# Reading an antibody interface on NrdH-redoxin

The target is NrdH-redoxin from Bacillota, possibly a single domain of it: MDLKQVIFFAQKNGYETVEKLNNWNGYECYEPIMDSKKETEIGPPLLILVKGDKIRMSTPEEAFQQMDKC

The starting antibody Fv: VH: EVKLQESGPSLVKPSQTLSLTCSVTGDSIDLNSWSWIRQFPGNRLEYMGFVNFDGGTHYNPSLKSRISITRDTSKNQYYLDLNSVTTEDTAVYYCANGLLDYWGQGTTVTVSS VL: DIELTQSPATLSVTPGNSVSISCRASQSLLSKYKIQLLFWYQQKSHESPRLLIKYASELASGIPSRFSGSGSGTDFTLSINSVETEDLAVYFCQQSYTSLDTFGGGTKLEIK

This is the structural model for those sequences.
């Protein structure tokens, strides 16, 4: 899955763009980045996870586990 | 692979609520976004709205007083309710993912007395 | 709303010839990340739409190379090189530049 599709997915989910992270548990991992000019509610950190042709949001637990491995 | 399947009544009377279900397999509905689109006689496609991974919704302004999109994560289903229908709501209704690269087969709904 | 205007409404072609379908947007579809948020779909009779072209010019998975997309900003073209009989369909452009996706009015491709 190319970077254009990951950015588009992030934007459809209310984010601005992404930053590529280290792979985790067989996933390509991306940090969704908010526009710095937009204020959002505080919530658990989430990632965008890619495996093959599938793309989804992480659970909070998955995001936490990825952060621990980095 | 992601698969979507629409279900619900094929005939609805004017002034009633049109209620449809989309059953999703191969993905968890609480980890993605999901759309409803309809196609009128004569091929015109209209994007109706979506429900986001966090349960937030976004509706076409032309429908926002009548439309509701909800979900049941335990059944991996999401729903369309369209209130106060008229014959102008006769269409084929599609469910699709948020990126619109996976579509259901569509279900024909006729609004008639 | 972003309006998408397709032309022609109907196109008739002999197999083996090439065709082009136009989509014009009421505003630029180029994002600040240089992504053209314009897509093309094929819809055969009694089927749901099938994604053909992503981001104005990128061929979707499993789509024959005789299909191509071009254009930028407000003017976009779907081209079918050497049309085959199975290409009988309605073709739609679609934009996702805003949170409210919109579709072109469609172009019916007929085979002579």
């Amino acid at each position: 899955m190319d970077l254009k599709q990951v950015i588009f997915f992030a934007q459809k989910n209310g984010y601005e763009t992404v930053e590529k992270l280290n792979n985790w548990n067989g996933y390509e991992c991306y940090e969704p980045i908010m526009d710095s000019k937009k204020e959002t509610e505080i919530g658990p950190p989430l990632l965008i996870l890619v495996k093959g042709d599938k793309i989804r949001m992480s659970t909070p637990e998955e995001a936490f586990q990825q952060m621990d491995k980095c | 692979e992601v698969k979507l399947q629409e279900s619900g009544p094929s005939l609805v009377k004017p002034s009633q609520t049109l209620s449809l279900t989309c059953s999703v397999t191969g993905d968890s509905i609480d980890l993605n976004s999901w759309s409803w689109i309809r196609q009128f006689p004569g091929n015109r496609l209209e994007y109706m709205g979506f429900v986001n991974f966090d349960g937030g919704t976004h509706y076409n302004p032309s429908l926002k007083s009548r439309i509701s999109i909800t979900r049941d994560t335990s059944k991996n289903q999401y729903y369309l309710d369209l209130n106060s229908v008229t014959t102008e709501d006769t269409a084929v209704y599609y469910c699709a993912n948020g990126l619109l690269d996976y579509w259901g087969q569509g279900t024909t709904v006729t609004v008639s007395s | 709303d972003i309006e998408l205007t397709q032309s022609p409404a109907t196109l008739s072609v002999t197999p083996g010839n090439s065709v082009s379908i136009s989509c014009r947007a009421s505003q630029s579809l180029l994002s600040k990340y240089k992504i053209q948020l314009l897509f093309w779909y094929q819809q055969k009779s009694h089927e749901s739409p099938r994604l053909l072209i992503k981001y104005a010019s990128e061929l979707a998975s499993g789509i024959p190379s005789r299909f191509s997309g071009s254009g930028s900003g407000t003017d976009f073209t779907l081209s079918i090189n050497s049309v085959e009989t199975e290409d009988l369909a309605v073709y739609f452009c679609q934009q996702s530049y805003t949170s409210l996706d919109t579709f072109g009015g469609g172009t019916k491709l007929e085979i002579k």

The site includes a helical stretch from target Lys4 to Asn13, strand residues Glu16, Thr17, Arg56 and Met57, and nearby loops. Numbering runs sequentially along each chain. Antibody residues are marked VH or VL, and unmarked residues belong to the target.

All structures and binding effects here are computed predictions, not experimental findings. Each candidate is built on, and compared with, the best design so far, and only improvements are carried forward.

## Along the helix and its flanks

VH Asn32 touches Phe9 and Arg56 and hydrogen-bonds to the Ile55 backbone, while VH Gly98 grazes Lys12. What is the verdict on VH p.Asn32Asp with VH p.Gly98Asp?

Prediction: Detrimental. VH Asp98 forms a salt bridge with Lys12, but VH Asp32 only brushes Phe9 and Asn13. The lost packing and hydrogen bond may outweigh the new charge pair.

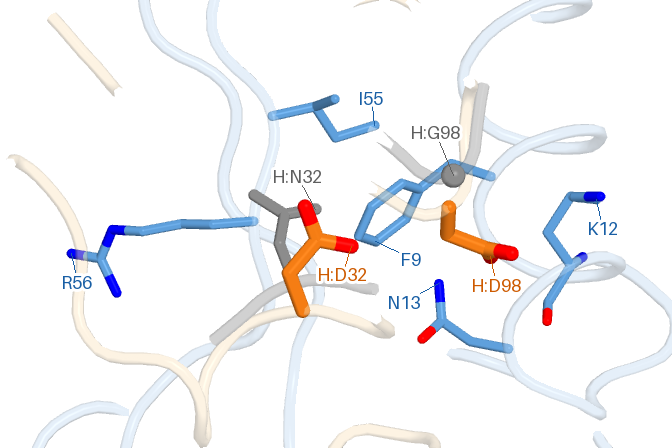
VH p.Asn32Asp and p.Gly98Asp (old side chains gray, new orange) with target Phe9, Lys12, Asn13, Ile55 and Arg56 (blue). These views use one predicted model apiece and draw its polar contacts as dashes; the discussion ignores those that don't recur across predictions.

VL Tyr33 lies against Glu16 and Thr17, hydrogen-bonding to the former, and VH Asn32 retains its original contacts. With VH p.Asn32Gln and VL p.Tyr33Gln, is binding increased, decreased or unchanged?

Prediction: Increased, and both changes are kept. VH Gln32 rests on Phe9, while VL Gln33 meets Ile7 and hydrogen-bonds to Gln11. VH Ser33 gains hydrogen bonds to Lys12 and Asn13. Better polar pairing may explain the gain, though neither change can be credited alone.

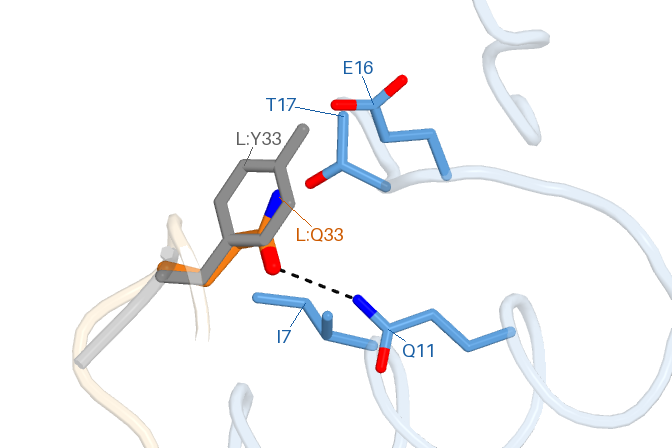
VL p.Tyr33Gln with target Ile7, Gln11, Glu16 and Thr17.

VH Asp54 has no stable target contact, and framework VL Lys54 skims Gln5. Should VH p.Asp54Asn with VL p.Lys54Arg raise or lower binding?

Prediction: Neither, most likely. VH Asn54 stays clear and VL Arg54 still only skims Gln5, suggesting that both positions are peripheral.

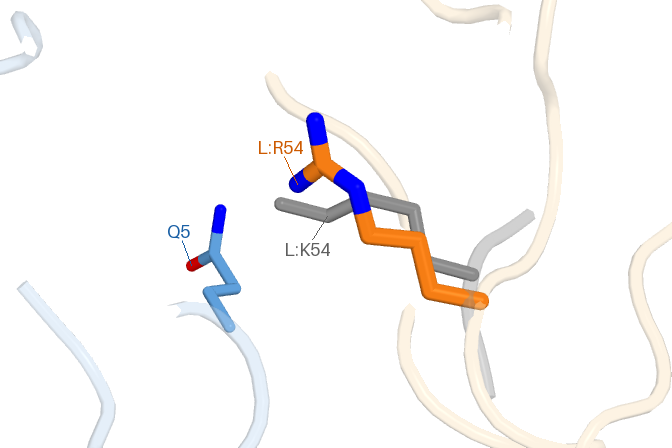
VL p.Lys54Arg beside target Gln5.

In CDR-H2, VH Asn52 touches Asn13 and hydrogen-bonds to its backbone. Is the binder weaker or stronger with VH p.Asn52Tyr?

Prediction: Neither. The ring lies against Asn13 and Gly14 without that hydrogen bond, perhaps an even trade.

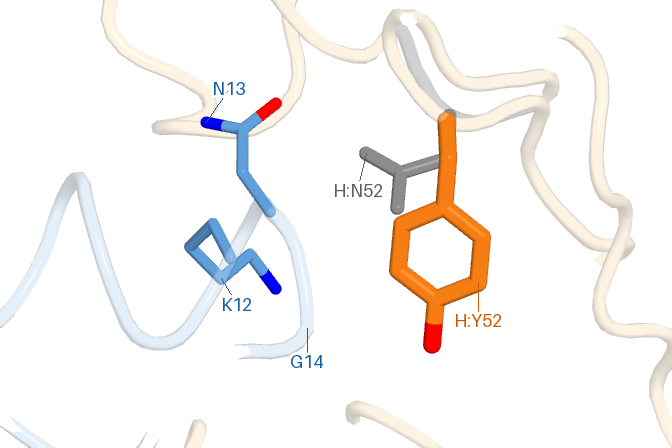
VH p.Asn52Tyr with target Lys12, Asn13 and Gly14.

## The Met57 strand and the VL face

In CDR-H1, VH Leu31 leans on Arg56 and pairs backbone to backbone with Met57. In CDR-L2, VL Tyr55 covers Lys4, Gln5 and Phe8. What is the verdict on VH p.Leu31Lys with VL p.Tyr55Glu?

Prediction: Strongly detrimental. VH Lys31 preserves the strand contacts, but VL Glu55 hardly reaches the helix. Lost ring packing is a likely cause, although a positive charge beside Arg56 could contribute.

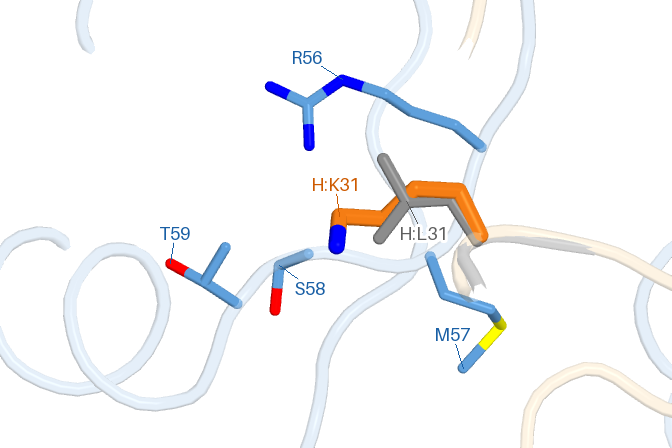
VH p.Leu31Lys beside target Arg56 through Thr59.

Suppose those same residues, on Arg56 and the helix respectively, receive nonpolar replacements. Do VH p.Leu31Met and VL p.Tyr55Ile leave binding increased, decreased or unchanged?

Prediction: Decreased. VH Met31 holds the strand contacts, but VL Ile55 reaches only Lys4, and a salt bridge from VL Glu58 to Lys4 disappears. Hydrophobicity alone seems not to replace the ring's reach.

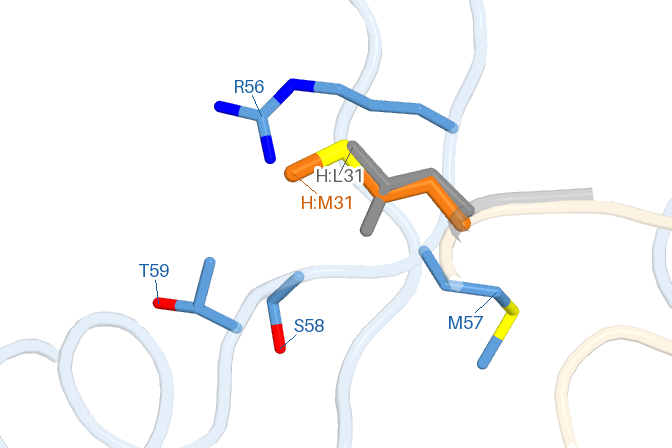
VH p.Leu31Met beside target Arg56 through Thr59.

VL Gln33 touches Ile7 and hydrogen-bonds to Gln11, while VL Tyr55 spans Lys4, Gln5 and Phe8. Would VL p.Gln33Thr with VL p.Tyr55Val raise or lower binding?

Prediction: Most likely lower it, by a wide margin. VL Thr33 keeps Ile7 but loses the Gln11 bond, and VL Val55 makes no lasting contact. VH Ser33 also loses hydrogen bonds. Both replacements may simply be too short.

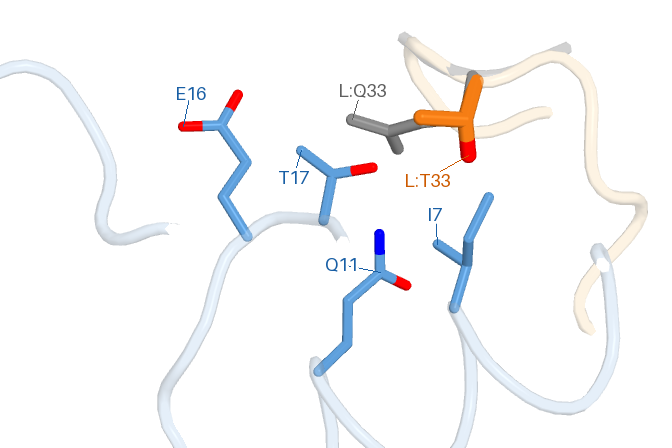
VL p.Gln33Thr with target Ile7, Gln11, Glu16 and Thr17.

VH Asp54 sits clear of the target, whereas VL Tyr55 lies on the helix. Weaker or stronger: the candidate with VH p.Asp54Ser and VL p.Tyr55Ser?

Prediction: Much weaker. VH Ser54 remains uninvolved, VL Ser55 merely grazes Lys4, and CDR-H1 contacts rearrange. The missing ring is the likelier cause.

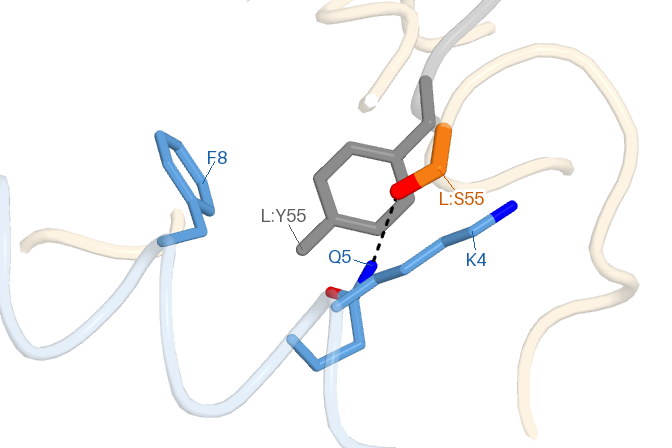
VL p.Tyr55Ser with target Lys4, Gln5 and Phe8.

VH Leu31 engages Arg56 and Met57, and VL Leu37 presses against Phe8. What is the verdict on VH p.Leu31Glu with VL p.Leu37Gln?

Prediction: Strongly detrimental. The complex cannot be modelled reliably, so contacts offer no explanation. A polar amide might suit Phe8 poorly, but either change could be responsible.

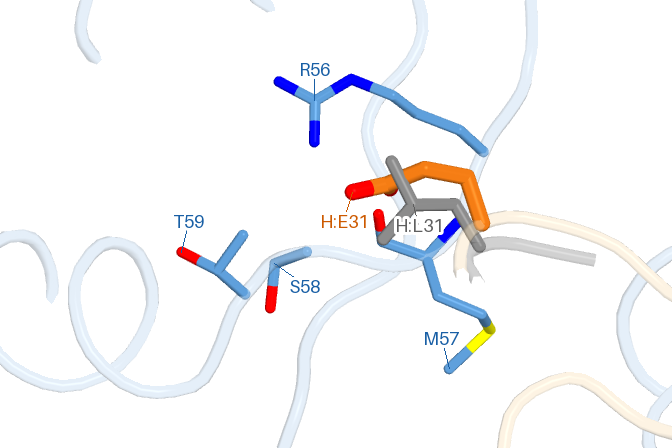
VH p.Leu31Glu, laid onto the earlier design's pose, beside target Arg56 through Thr59.

## Around the helix's C-terminal end

VH Phe53 nestles among Asn13, Tyr15, Leu46 and Met57. With VH p.Phe53Trp, is binding increased, decreased or unchanged?

Prediction: Decreased. Tryptophan keeps those neighbors except Tyr15, and CDR-H1 contacts shift, with VH Gln32 leaving Phe9. The larger ring probably fits less well.

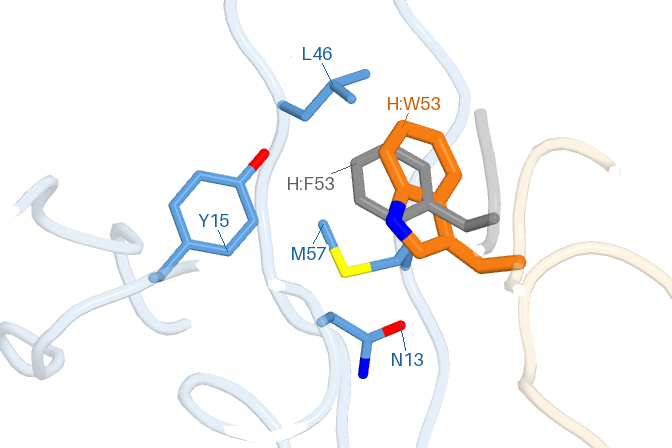
VH p.Phe53Trp with target Asn13, Tyr15, Leu46 and Met57.

VL Gln33 still combines Ile7 packing with a hydrogen bond to Gln11. Should VL p.Gln33Phe raise or lower binding?

Prediction: Lower it sharply, most likely. Phenylalanine touches Ile7 and Thr17 but cannot hydrogen-bond to Gln11. This edge appears to prefer a flexible amide, consistent with the earlier gain when tyrosine was replaced here.

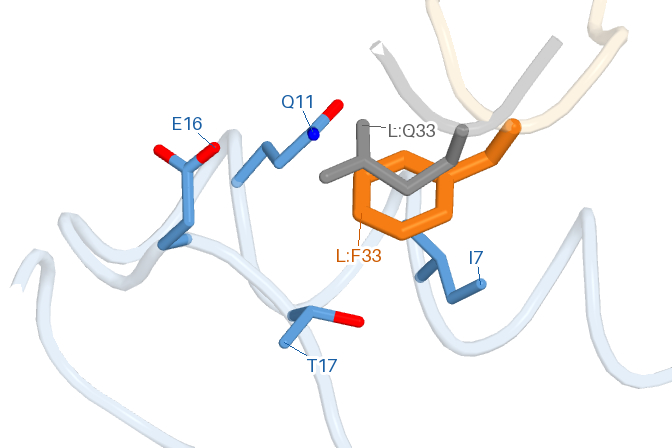
VL p.Gln33Phe with target Ile7, Gln11, Glu16 and Thr17.

In CDR-H3, VH Gly98 only brushes Lys12, and in CDR-L1, VL Gln36 has no persistent target partner. Is the binder weaker or stronger with VH p.Gly98Asn and VL p.Gln36Glu?

Prediction: Stronger, and both changes join the best design so far. VH Asn98 makes backbone-mediated hydrogen bonds with Lys12, while VL Glu36 stays off the target. CDR-H1 trades some helix contacts for packing on Lys54, Met57 and Ser58. The Lys12 bonds plausibly help, but neither change is tested alone.

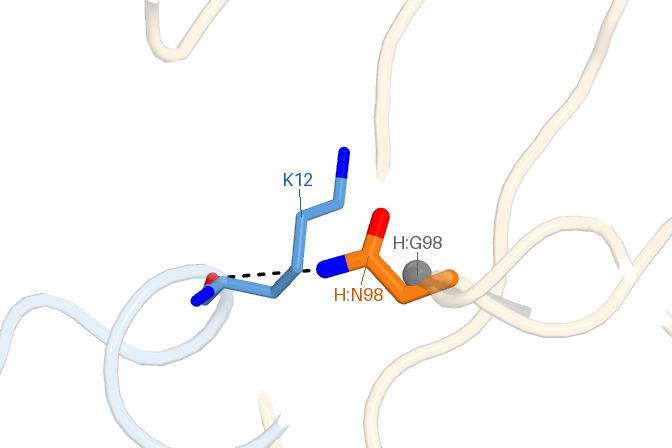
VH p.Gly98Asn beside target Lys12.

VH Phe53 now contacts Asn13, Leu46 and Met57, and VL Lys54 still skims Gln5. What is the verdict on VH p.Phe53Tyr with VL p.Lys54Ser?

Prediction: Neutral. VH Tyr53 preserves the packing and adds a hydrogen bond to Tyr15, while VL Ser54 loses touch with the target. The new bond may only repay the cost of stripping water from the hydroxyl.

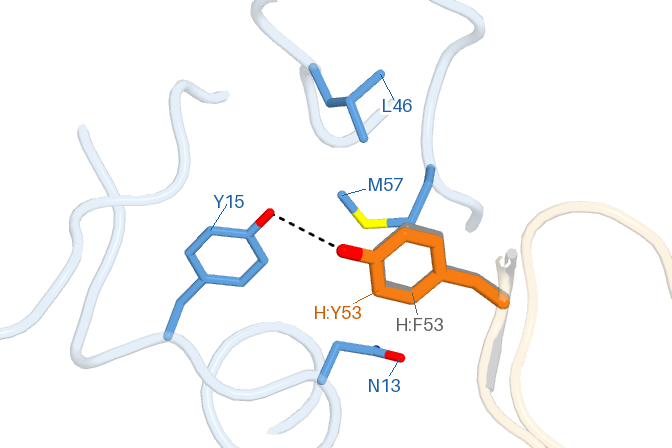
VH p.Phe53Tyr with target Asn13, Tyr15, Leu46 and Met57.

## From Phe8 across to Arg56

VH Leu99 sits against Phe8, Phe9 and Lys12. Does VH p.Leu99Thr leave binding increased, decreased or unchanged?

Prediction: Essentially unchanged. Threonine keeps Phe8 and Lys12 but releases Phe9, and VL Lys32 loses its salt bridge to Glu16. The contacts do not explain why these losses cost so little.

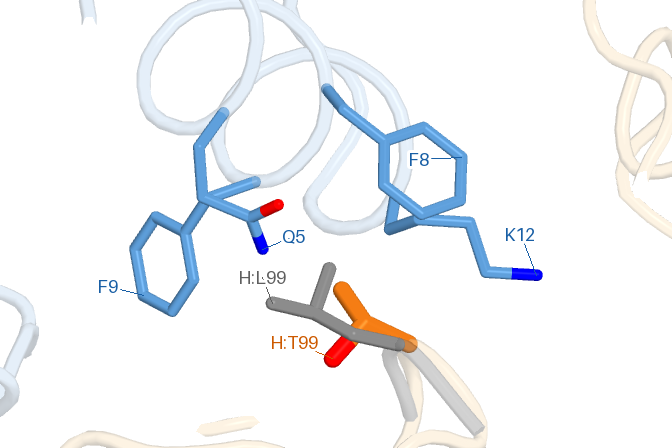
VH p.Leu99Thr with target Gln5, Phe8, Phe9 and Lys12.

VL Tyr55 now rests on Lys4 and Phe8. Would VL p.Tyr55Lys alone raise or lower binding?

Prediction: Most likely lower it greatly. The new lysine touches Lys4 and hydrogen-bonds to Gln5 but abandons Phe8. Every replacement tried here loses the Phe8 packing, which suggests that this is tyrosine's main contribution.

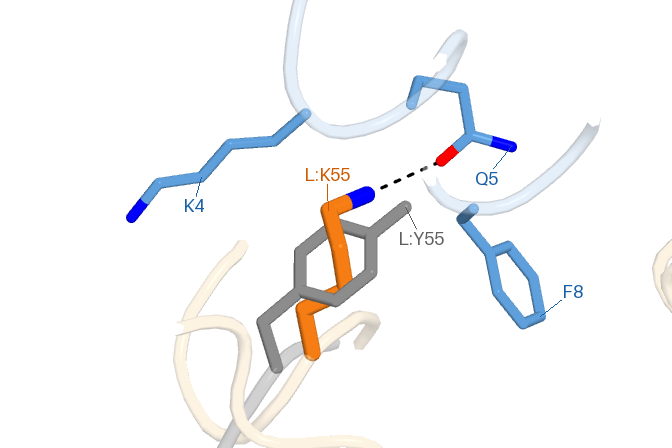
VL p.Tyr55Lys with target Lys4, Gln5 and Phe8.

VH Leu31 now lies along Arg56, Met57 and Ser58, its backbone still bonded to Met57. Weaker or stronger: the candidate with VH p.Leu31His?

Prediction: Stronger, and the change is kept. Histidine packs only against Arg56 and retains the backbone bond. Contacts with Lys54 disappear, but VH Gln32 regains Phe9, VH Ser33 its backbone bond to Asn13, and VH Phe53 its contact with Tyr15. The gain may come from better seating of both loops.

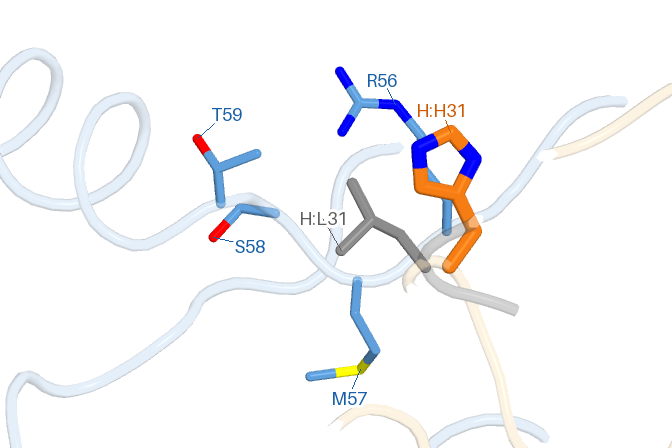
VH p.Leu31His beside target Arg56 through Thr59.

## The whole interface

The best design overall carries VH p.Leu31His, p.Asn32Gln and p.Gly98Asn, plus VL p.Tyr33Gln and p.Gln36Glu. It is predicted to bind far better than the start, with a confidently modelled interface.

Its sequence: VH: EVKLQESGPSLVKPSQTLSLTCSVTGDSIDHQSWSWIRQFPGNRLEYMGFVNFDGGTHYNPSLKSRISITRDTSKNQYYLDLNSVTTEDTAVYYCANNLLDYWGQGTTVTVSS VL: DIELTQSPATLSVTPGNSVSISCRASQSLLSKQKIELLFWYQQKSHESPRLLIKYASELASGIPSRFSGSGSGTDFTLSINSVETEDLAVYFCQQSYTSLDTFGGGTKLEIK

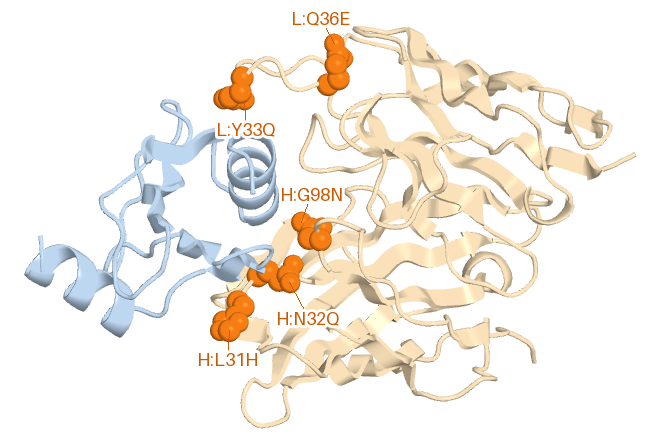
The final complex, with the target pale blue, the binder pale orange and side chains that differ from the start as orange spheres.

What does this target want? The predictions favor aromatic and nonpolar cover for Phe8, supplied by VL Tyr55, VL Leu37, VL Phe39 and VH Leu99, the last of which tolerates threonine. Around that center they favor amides: VL Gln33 by Gln11 and, on evidence from paired changes only, VH Gln32 on Phe9 and VH Asn98 at Lys12. Acidic VL Glu58 and VL Asp101 pair with Lys4 and Lys12, respectively.

Toward the strand, the predictions favor VH His31 against Arg56, with its backbone bonded to Met57, and phenylalanine or perhaps tyrosine at VH position 53. They argue against replacing VL Tyr55 with small, aliphatic or charged residues, putting phenylalanine at VL position 33, or enlarging VH Phe53 to tryptophan. They also caution against giving up established packing for a new salt bridge or hydrogen bond.